Designing a nanobody against rubrerythrin

The target is a rubrerythrin from Spirochaetota, possibly a single domain of the full protein. The site is a largely helical surface that mixes charged, polar and hydrophobic side chains.

Target sequence: MDFIDVAILMEIEGENFYRDLILKTSNAGLKSILTMLADDEVKHRILFEKMKKSEKIEITISQTGIKAIEIFKEENKNDFIKSINQIQVYESVLKLEKESIDLYTAEVNKANNATQKEVIISIINEEKKHYELIEYIIDLVSKPQRWVEHAEFTIKEEY

The binder is a 124-residue nanobody that starts as: QVQLVESGGGLVQAGGSLRLSCAASGRTSSIGIMGWFRQAPGKEREFVAAIYLSTDYTYYADSVKGRFTISRDNAKNTVYLQMNSLKPEDTAVYYCAARLPGLFGILNLENYYWGQGTQVTVSS

The two are predicted to dock like this:
Amino acid sequence: MDFIDVAILMEIEGENFYRDLILKTSNAGLKSILTMLADDEVKHRILFEKMKKSEKIEITISQTGIKAIEIFKEENKNDFIKSINQIQVYESVLKLEKESIDLYTAEVNKANNATQKEVIISIINEEKKHYELIEYIIDLVSKPQRWVEHAEFTIKEEY
Amino acid sequence: QVQLVESGGGLVQAGGSLRLSCAASGRTSSIGIMGWFRQAPGKEREFVAAIYLSTDYTYYADSVKGRFTISRDNAKNTVYLQMNSLKPEDTAVYYCAARLPGLFGILNLENYYWGQGTQVTVSS
Repeated sequence: MDFIDVAILMEIEGENFYRDLILKTSNAGLKSILTMLADDEVKHRILFEKMKKSEKIEITISQTGIKAIEIFKEENKNDFIKSINQIQVYESVLKLEKESIDLYTAEVNKANNATQKEVIISIINEEKKHYELIEYIIDLVSKPQRWVEHAEFTIKEEY
Repeated sequence: QVQLVESGGGLVQAGGSLRLSCAASGRTSSIGIMGWFRQAPGKEREFVAAIYLSTDYTYYADSVKGRFTISRDNAKNTVYLQMNSLKPEDTAVYYCAARLPGLFGILNLENYYWGQGTQVTVSS
């Protein structure tokens, strides 16, 4: 399988992890975050499919990180944290995000096409934000005191 | 544990059709993906098609796209493979496979439960 086919599969797997979590999550705020993450994976799959077909691509910036912070500010801490279940699925999608970042970074380093490079870099940046957001959610299970501190974390790093 | 039972294999002429079924039993609520692999004599087991149970997303090997369709019946925990426009090179033992959620890599054979297989033979 070439790079683009592997990338399409990785985005499909990522969407499925998020949709599985959505089905098993009761808190509306967490559902919204997981829904935005799943929708970002669909966007990435479509971008890779367009690359495969040599179609014109327009890059858009995901709003998932910014909107997730707004949700954390509005949600009840205890209700949100209690709704986090299926930790093994969260850990599996975290691992998938890491592997996607590594795979796509290696491809960017080899790529000769400037337009394809820009698309892949945009996806890498969004997957890094996905990684940080999922890592924060996992961390809340064992360290709920990080709720307020981590709600600001993604704003200060790269937005 | 999960048990998988295939049916619907047989002998068919090239250009014909077959429909395979796979019934899952046991702890089926934990299954995240069901699909089909095939193995021709002297070859490695190869991916054919899968369906993701959370999204109903379907994925196909390039060699079968447009000819094969995977579908499911949730009420019966059953997955189907409709095989159209069959070719002699489709001759193989077809295995139903089920993967738990939380595992990734559609080609990672170690993460699947397997059926016994059903023979499909396509003659000229």

All structures and effects on binding here are a computer model's plausible estimates, and none has been measured. Numbering runs sequentially along each chain and follows no antibody scheme. Mutations are always in the binder, and each design is built on and compared with the current lead, the best design so far.

Design 1. Proline goes in place of Tyr59 in CDR2, and valine in place of Ile106 in CDR3. Both old side chains rest on target Leu9, and the Ile106 backbone hydrogen-bonds to target Glu13. The pair is computed to be unfavorable, so the starting design stays. No reliable binding position emerges. Both replacements are smaller and may leave Leu9 poorly covered.

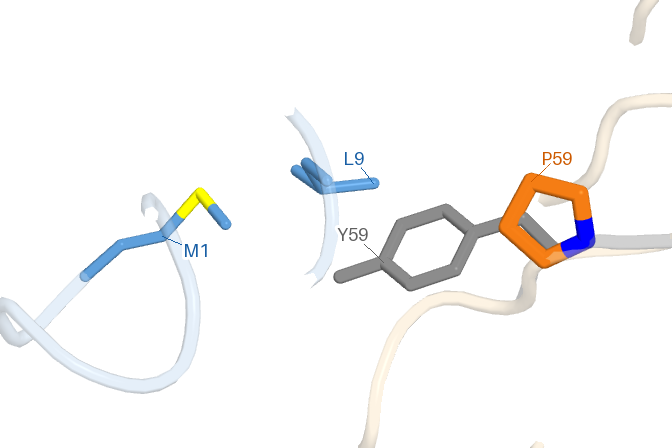
Proline in place of Tyr59, overlaid on the earlier pose near target Met1 and Leu9, with the old side chain gray, the new one orange and target residues blue. Here and below, any dashes link polar atoms that lie close in one sampled model; the text follows the consensus of the predictions, so the two can differ.

Design 2. This design has phenylalanine in place of Tyr59, the neighbor of target Leu9, and tryptophan in place of Arg99, which forms a salt bridge with target Glu13. The result is computed to be unfavorable, and both are dropped. The binder's placement is uncertain. Losing the charge pair is a plausible cause, though the missing tyrosine hydroxyl could also matter.

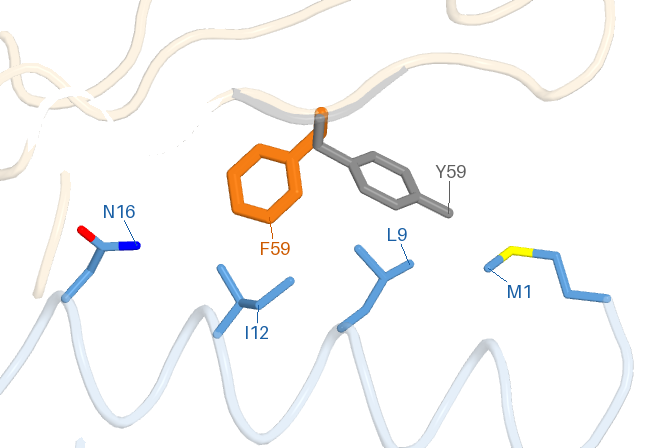
Phenylalanine in place of Tyr59, overlaid on the earlier pose with target Met1, Leu9, Ile12 and Asn16.

Design 3. Alanine comes in place of Ser54, which hydrogen-bonds to target Asp20, and leucine in place of Ile106, which meets target Leu9 and Glu13. Together they are computed to be favorable and become the current lead. Ala54 nestles against target Arg19 and Asp20, Leu106 keeps the old contacts, and binder Thr55 reaches target Glu15. Closer packing may outweigh the lost hydrogen bond, but either mutation could be responsible.

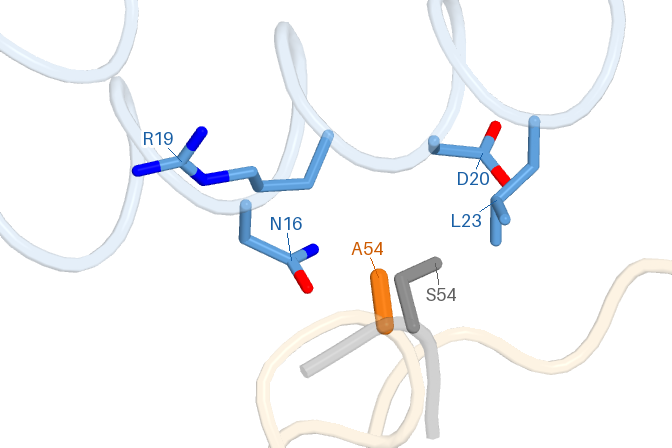
Alanine in place of Ser54, with target Asn16, Arg19, Asp20 and Leu23.

Design 4. Arginine is tried in place of both Gly32, which grazes target Asn16 from CDR1, and Tyr57, which lies against target Ile12 and Arg45. This is computed to be strongly unfavorable and is discarded. The model cannot settle on a pose. Arginine may be too bulky at 32, and at 57 it may repel target Arg45.

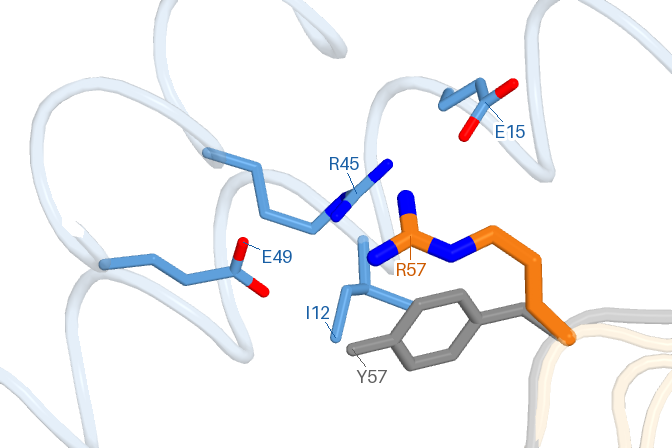
Arginine in place of Tyr57, overlaid on the earlier pose with target Ile12, Glu15, Arg45 and Glu49.

Design 5. Here glutamine stands in place of Phe104, and arginine in place of Gly105. The phenylalanine lies among target Glu13, Phe17, Lys95, Leu96 and Glu99, while the glycine backbone bonds to Glu13. The combination is computed to be unfavorable, leaving the lead unchanged. The binder shifts, Gln104 only skims target Glu99, and Arg105 finds no lasting partner. Hydrogen bonds from binder Tyr52 to target Glu13 and binder Gly102 to target Ser92 disappear. Glutamine probably replaces the ring's hydrophobic surface poorly.

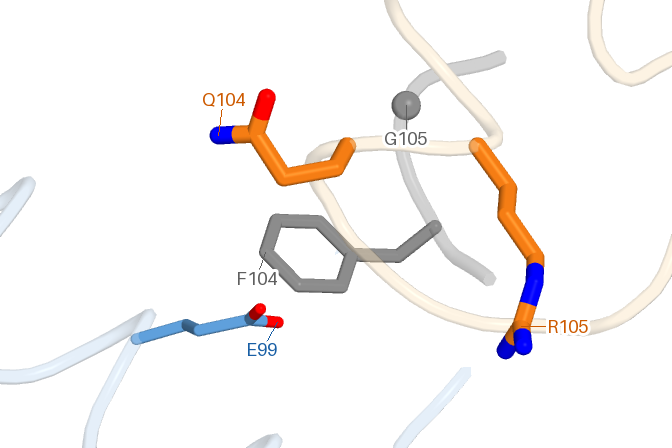
Glutamine in place of Phe104 and arginine in place of Gly105 near target Glu99, with the old binder overlaid on the new pose.

Design 6. The only mutation is isoleucine in place of Pro101, which has no consistent contact with the target. It is computed to be favorable and joins the lead. Ile101 leans on target Asp20, although binder Tyr52 loses its hydrogen bond to target Glu13. The longer side chain seems to reach surface that proline leaves unused.

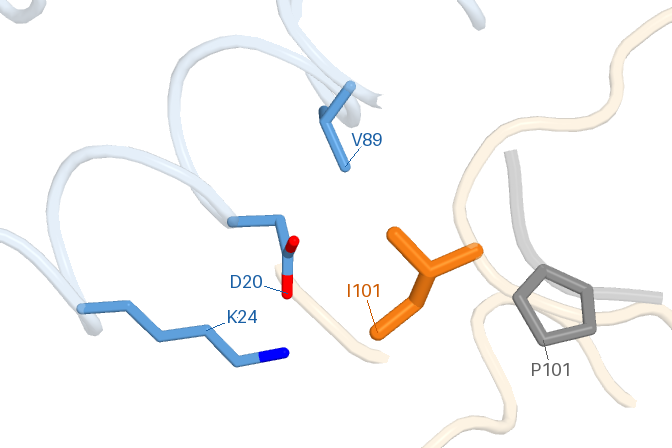
Isoleucine in place of Pro101, with target Asp20, Lys24 and Val89.

Design 7. Glycine goes in place of Ala54, which sits against target Arg19 and Asp20, and serine in place of Leu103, which brushes target Glu13 and Phe17. Computed to be unfavorable, the pair is set aside. Gly54 trades its packing for a backbone hydrogen bond to target Asn16, while Ser103 remains peripheral. The missing alanine methyl group is a likely, though unproven, cause.

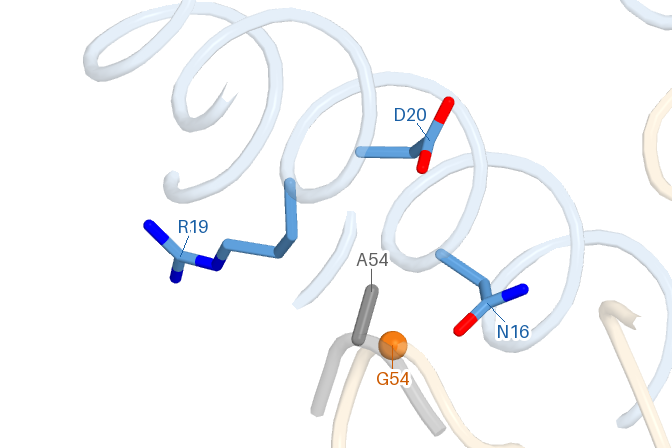
Glycine in place of Ala54, with target Asn16, Arg19 and Asp20.

Design 8. Lysine appears in place of Thr55, which contacts target Asn16 and Arg19, and in place of Phe104, which contacts target Phe17, Lys95, Leu96 and Glu99. The outcome is computed to be very unfavorable, and neither is kept. No dependable pose is found. Each lysine would bring positive charge near a positive target residue, and an aromatic contact is lost as well.

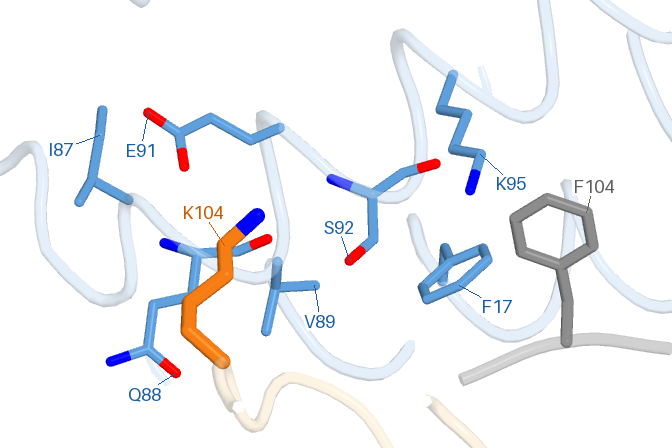
Lysine in place of Phe104, overlaid on the earlier pose with target residues including Phe17, Val89, Ser92 and Lys95.

Design 9. CDR1 receives aspartate in place of Ser29 and serine in place of Gly32. The old residues only graze target Lys24 and Asn16, respectively. This design is computed to be favorable and takes the lead. Ser32 hydrogen-bonds to target Asn16 and Asp20, and binder Tyr52 regains its bond to target Glu13. Meanwhile, binder Ala54 leaves target Asp20, and binder Leu106 leaves target Leu9 and Glu13. The new hydrogen bonds may explain the gain, though Asp29, still at the fringe, could help by attracting target Lys24.

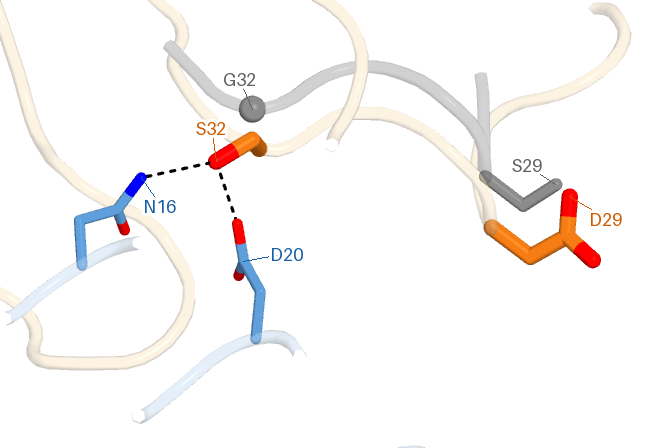
Serine in place of Gly32 and aspartate in place of Ser29, with target Asn16 and Asp20.

Design 10. Phenylalanine is put in place of Tyr57, beside target Ile12 and Arg45, and leucine in place of Ile101, now touching target Asp20 and Val89. These mutations are computed to be strongly unfavorable and are dropped. Leu101 keeps the same partners, but Phe57 loses target Arg45 and binder Ser32 loses its hydrogen bonds. Even conservative swaps can apparently disturb nearby polar contacts, though which one does so is unclear.

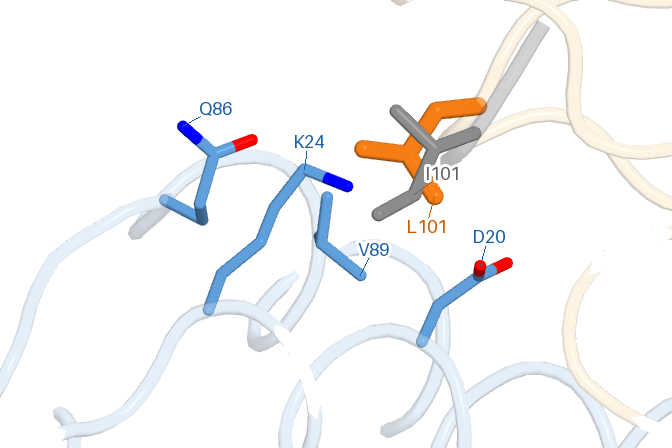
Leucine in place of Ile101, with target Asp20, Lys24, Gln86 and Val89.

Design 11. Arginine goes in place of Leu103, which skims target Glu13 and Phe17, and proline in place of Gly105, now only lightly touching Glu13. The effect is computed to be very unfavorable, so the lead stands. The predicted placement is unreliable. Proline restricts the backbone and lacks an amide hydrogen, so it may distort a loop that relies on glycine.

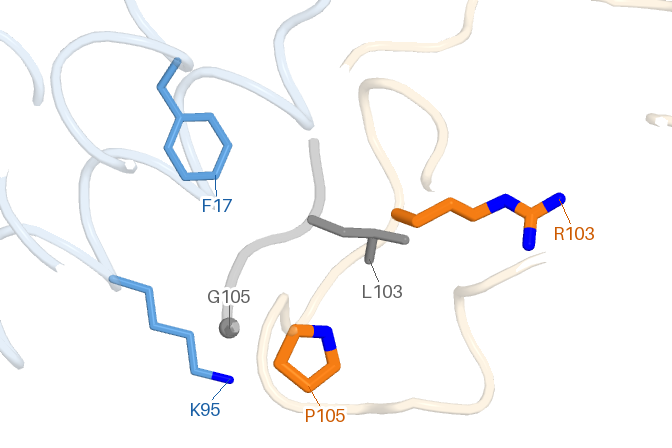
Arginine in place of Leu103 and proline in place of Gly105, overlaid on the earlier pose with target Phe17 and Lys95.

Design 12. This design carries glutamine in place of Thr55, which rests on target Arg19, and asparagine in place of Gly105, at the edge of target Glu13. It is computed to be strongly unfavorable and is not kept. Gln55 meets target Ile12 and hydrogen-bonds to Glu15 and Asn16, but the binder slides, Asn105 has no stable partner, and binder Ser32 loses its bonds. The new contacts seem to come at the expense of the overall fit.

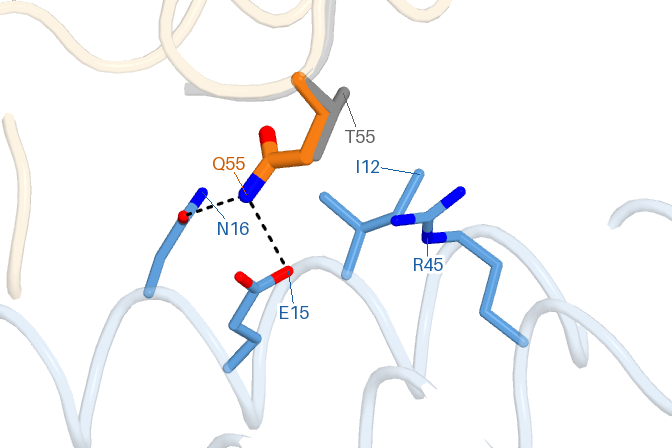
Glutamine in place of Thr55 with target Ile12, Glu15, Asn16 and Arg45, the old binder overlaid on the new pose.

Design 13. Lysine alone is tried in place of Leu103, which lightly contacts target Glu13 and Phe17. The mutation is computed to be roughly neutral, and leucine stays. Lys103 is just as peripheral, while binder Ala54 regains target Asp20. Tolerance of a positive charge here suggests that proline was the larger problem in design 11.

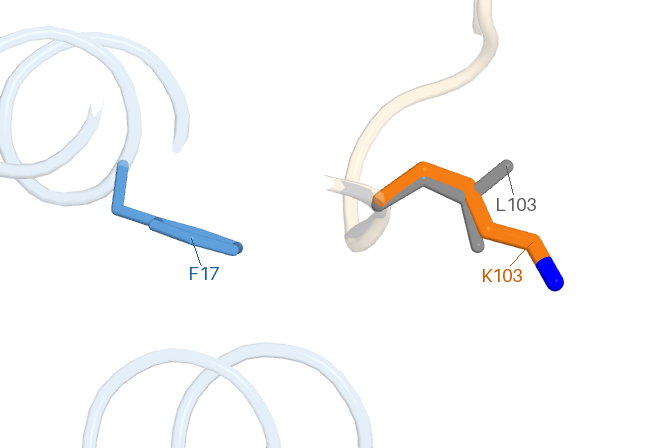
Lysine in place of Leu103, with target Phe17.

Design 14. Glutamine goes in place of Tyr52, which lies across target Ile12, Glu13 and Asn16 and hydrogen-bonds to Glu13. On its own this is computed to be strongly unfavorable, and tyrosine is retained. Gln52 holds only target Asn16, and binder Phe104 loses target Lys95. The broad ring and its hydroxyl evidently span a stretch of helix that glutamine cannot.

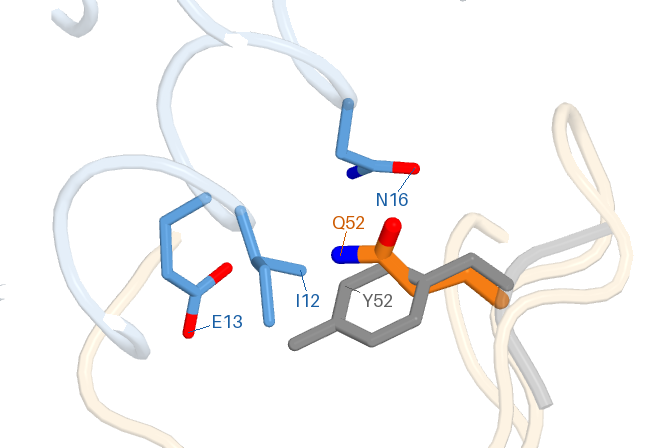
Glutamine in place of Tyr52, with target Ile12, Glu13 and Asn16.

Design 15. Glutamine is placed at another site, in place of Tyr57, which contacts target Ile12 and Arg45. Tyrosine also goes in place of Leu103, at the margin of target Glu13 and Phe17. The pair is computed to be favorable and becomes the current lead. Gln57 keeps target Ile12 and hydrogen-bonds to target Asn16, as binder Thr55 now does, while binder Ser32 lets go of it. Binder Leu106 recovers target Leu9 and Glu13. Since Tyr103 only brushes target Phe17, the reorganized bonding around Asn16 is the likelier explanation, although neither mutation is tested alone.

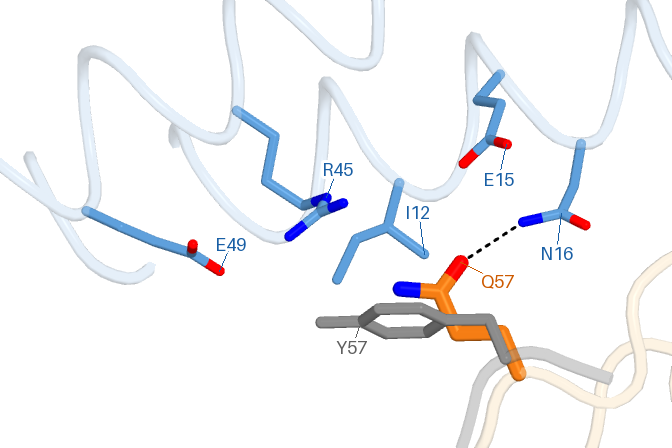
Glutamine in place of Tyr57, with target Ile12, Glu15, Asn16, Arg45 and Glu49.

Design 16. Aspartate comes in place of Leu106, which engages target Leu9 and Glu13, and phenylalanine in place of Leu107, which grazes target Met1. The design is computed to be very unfavorable and is discarded. The binder adopts a different pose, with Phe107 against target Lys98 and Glu99 and Asp106 lacking a regular partner. A negative charge probably suits neither hydrophobic Leu9 nor acidic Glu13.

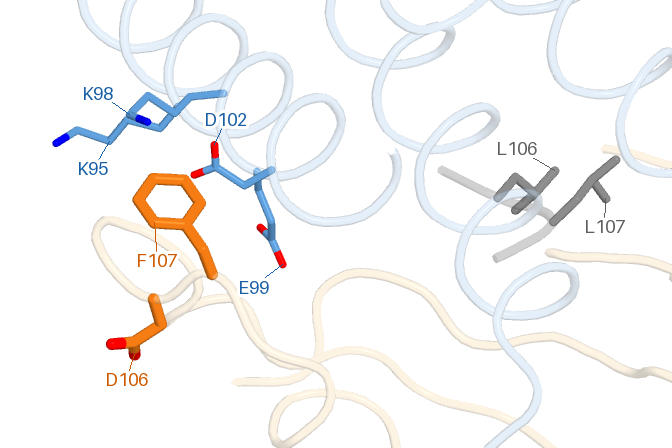
Aspartate in place of Leu106 and phenylalanine in place of Leu107 with target Lys95, Lys98, Glu99 and Asp102, the old binder overlaid on the new pose.

Design 17. Valine goes in place of Thr55, which rests on target Arg19 and hydrogen-bonds to target Asn16. This single mutation is computed to be strongly unfavorable, so threonine stays. Val55 still meets Arg19, but the bond to Asn16 vanishes, along with that of binder Gln57. Valine has nearly the shape of threonine, which points to the hydroxyl as the important feature.

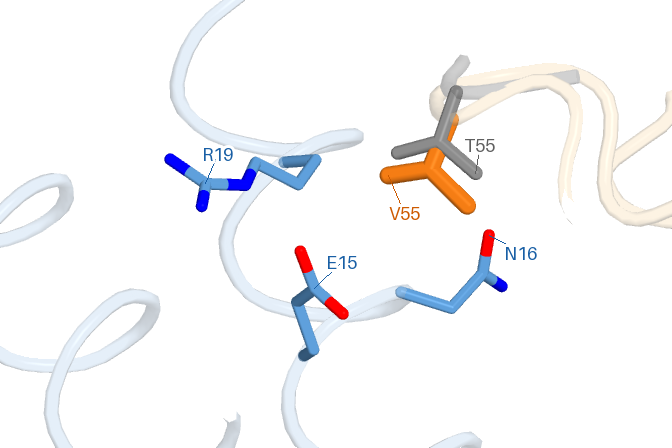
Valine in place of Thr55, with target Glu15, Asn16 and Arg19.

Design 18. Two starting residues return: glycine in place of Ser32, which hydrogen-bonds to target Asp20, and serine in place of Ala54, which rests on target Arg19. The reversal is computed to be strongly unfavorable and is not adopted. Ser54 bonds to target Asp20, but Gly32 has no lasting contact and binder Asp29 loses a backbone hydrogen bond to target Lys24. Bonding to Asp20 from position 32 may be more useful because it also holds CDR1 against the target.

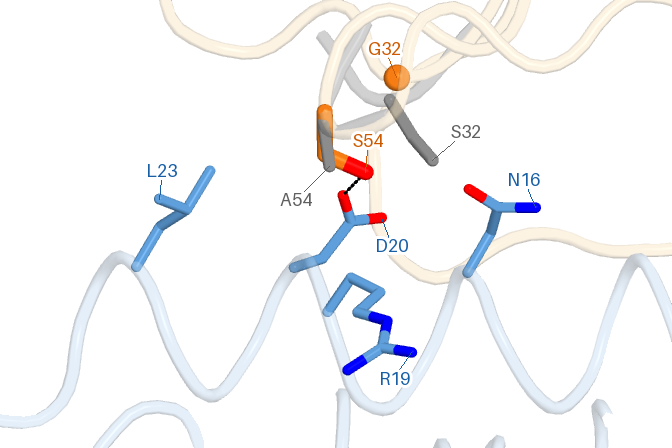
Glycine in place of Ser32 and serine in place of Ala54, with target Asn16, Arg19, Asp20 and Leu23.

The best overall is design 15, computed to be far more favorable than the start, with a confidently predicted interface. It carries Asp29, Ser32, Ala54, Gln57, Ile101, Tyr103 and Leu106.

Final sequence: QVQLVESGGGLVQAGGSLRLSCAASGRTDSISIMGWFRQAPGKEREFVAAIYLATDQTYYADSVKGRFTISRDNAKNTVYLQMNSLKPEDTAVYYCAARLIGYFGLLNLENYYWGQGTQVTVSS

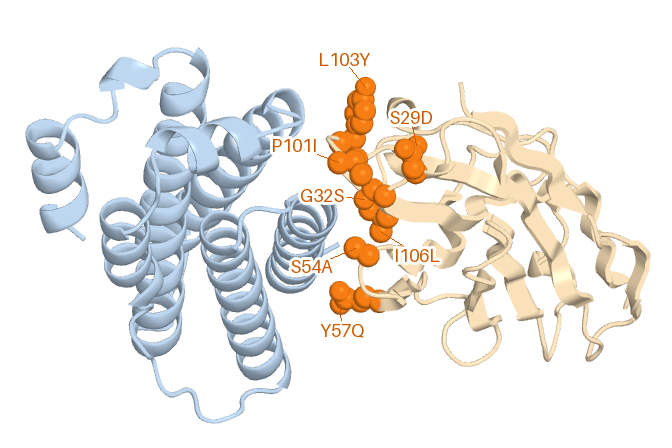
The final complex, with the target pale blue, the binder pale orange and the side chains that differ from the start as orange spheres.

The predictions favor a binder that covers this target's hydrophobic spots while hydrogen-bonding to Glu13, Asn16 and Asp20. The clearest evidence comes from single mutations: binder Tyr52 across target Ile12, Glu13 and Asn16, the small hydroxyl-bearing Thr55 at target Asn16, and Ile101 against target Asp20 and Val89.

Paired mutations give less certain support to the rest. In CDR3 they favor positive Arg99 opposite target Glu13, aromatic Phe104 by target Phe17 and Leu96, flexible Gly105, and hydrophobic Leu106 on target Leu9. Elsewhere they favor Asp29 near target Lys24, Ser32 at target Asp20, compact Ala54 at target Arg19, polar Gln57 at target Asn16, and Tyr59 over target Leu9 and Ile12. Position 103 appears more tolerant. The predictions argue against removing the rings at 52 and 104, replacing the threonine at 55, adding a side chain at 105, or placing a charge beside a like charge on the target.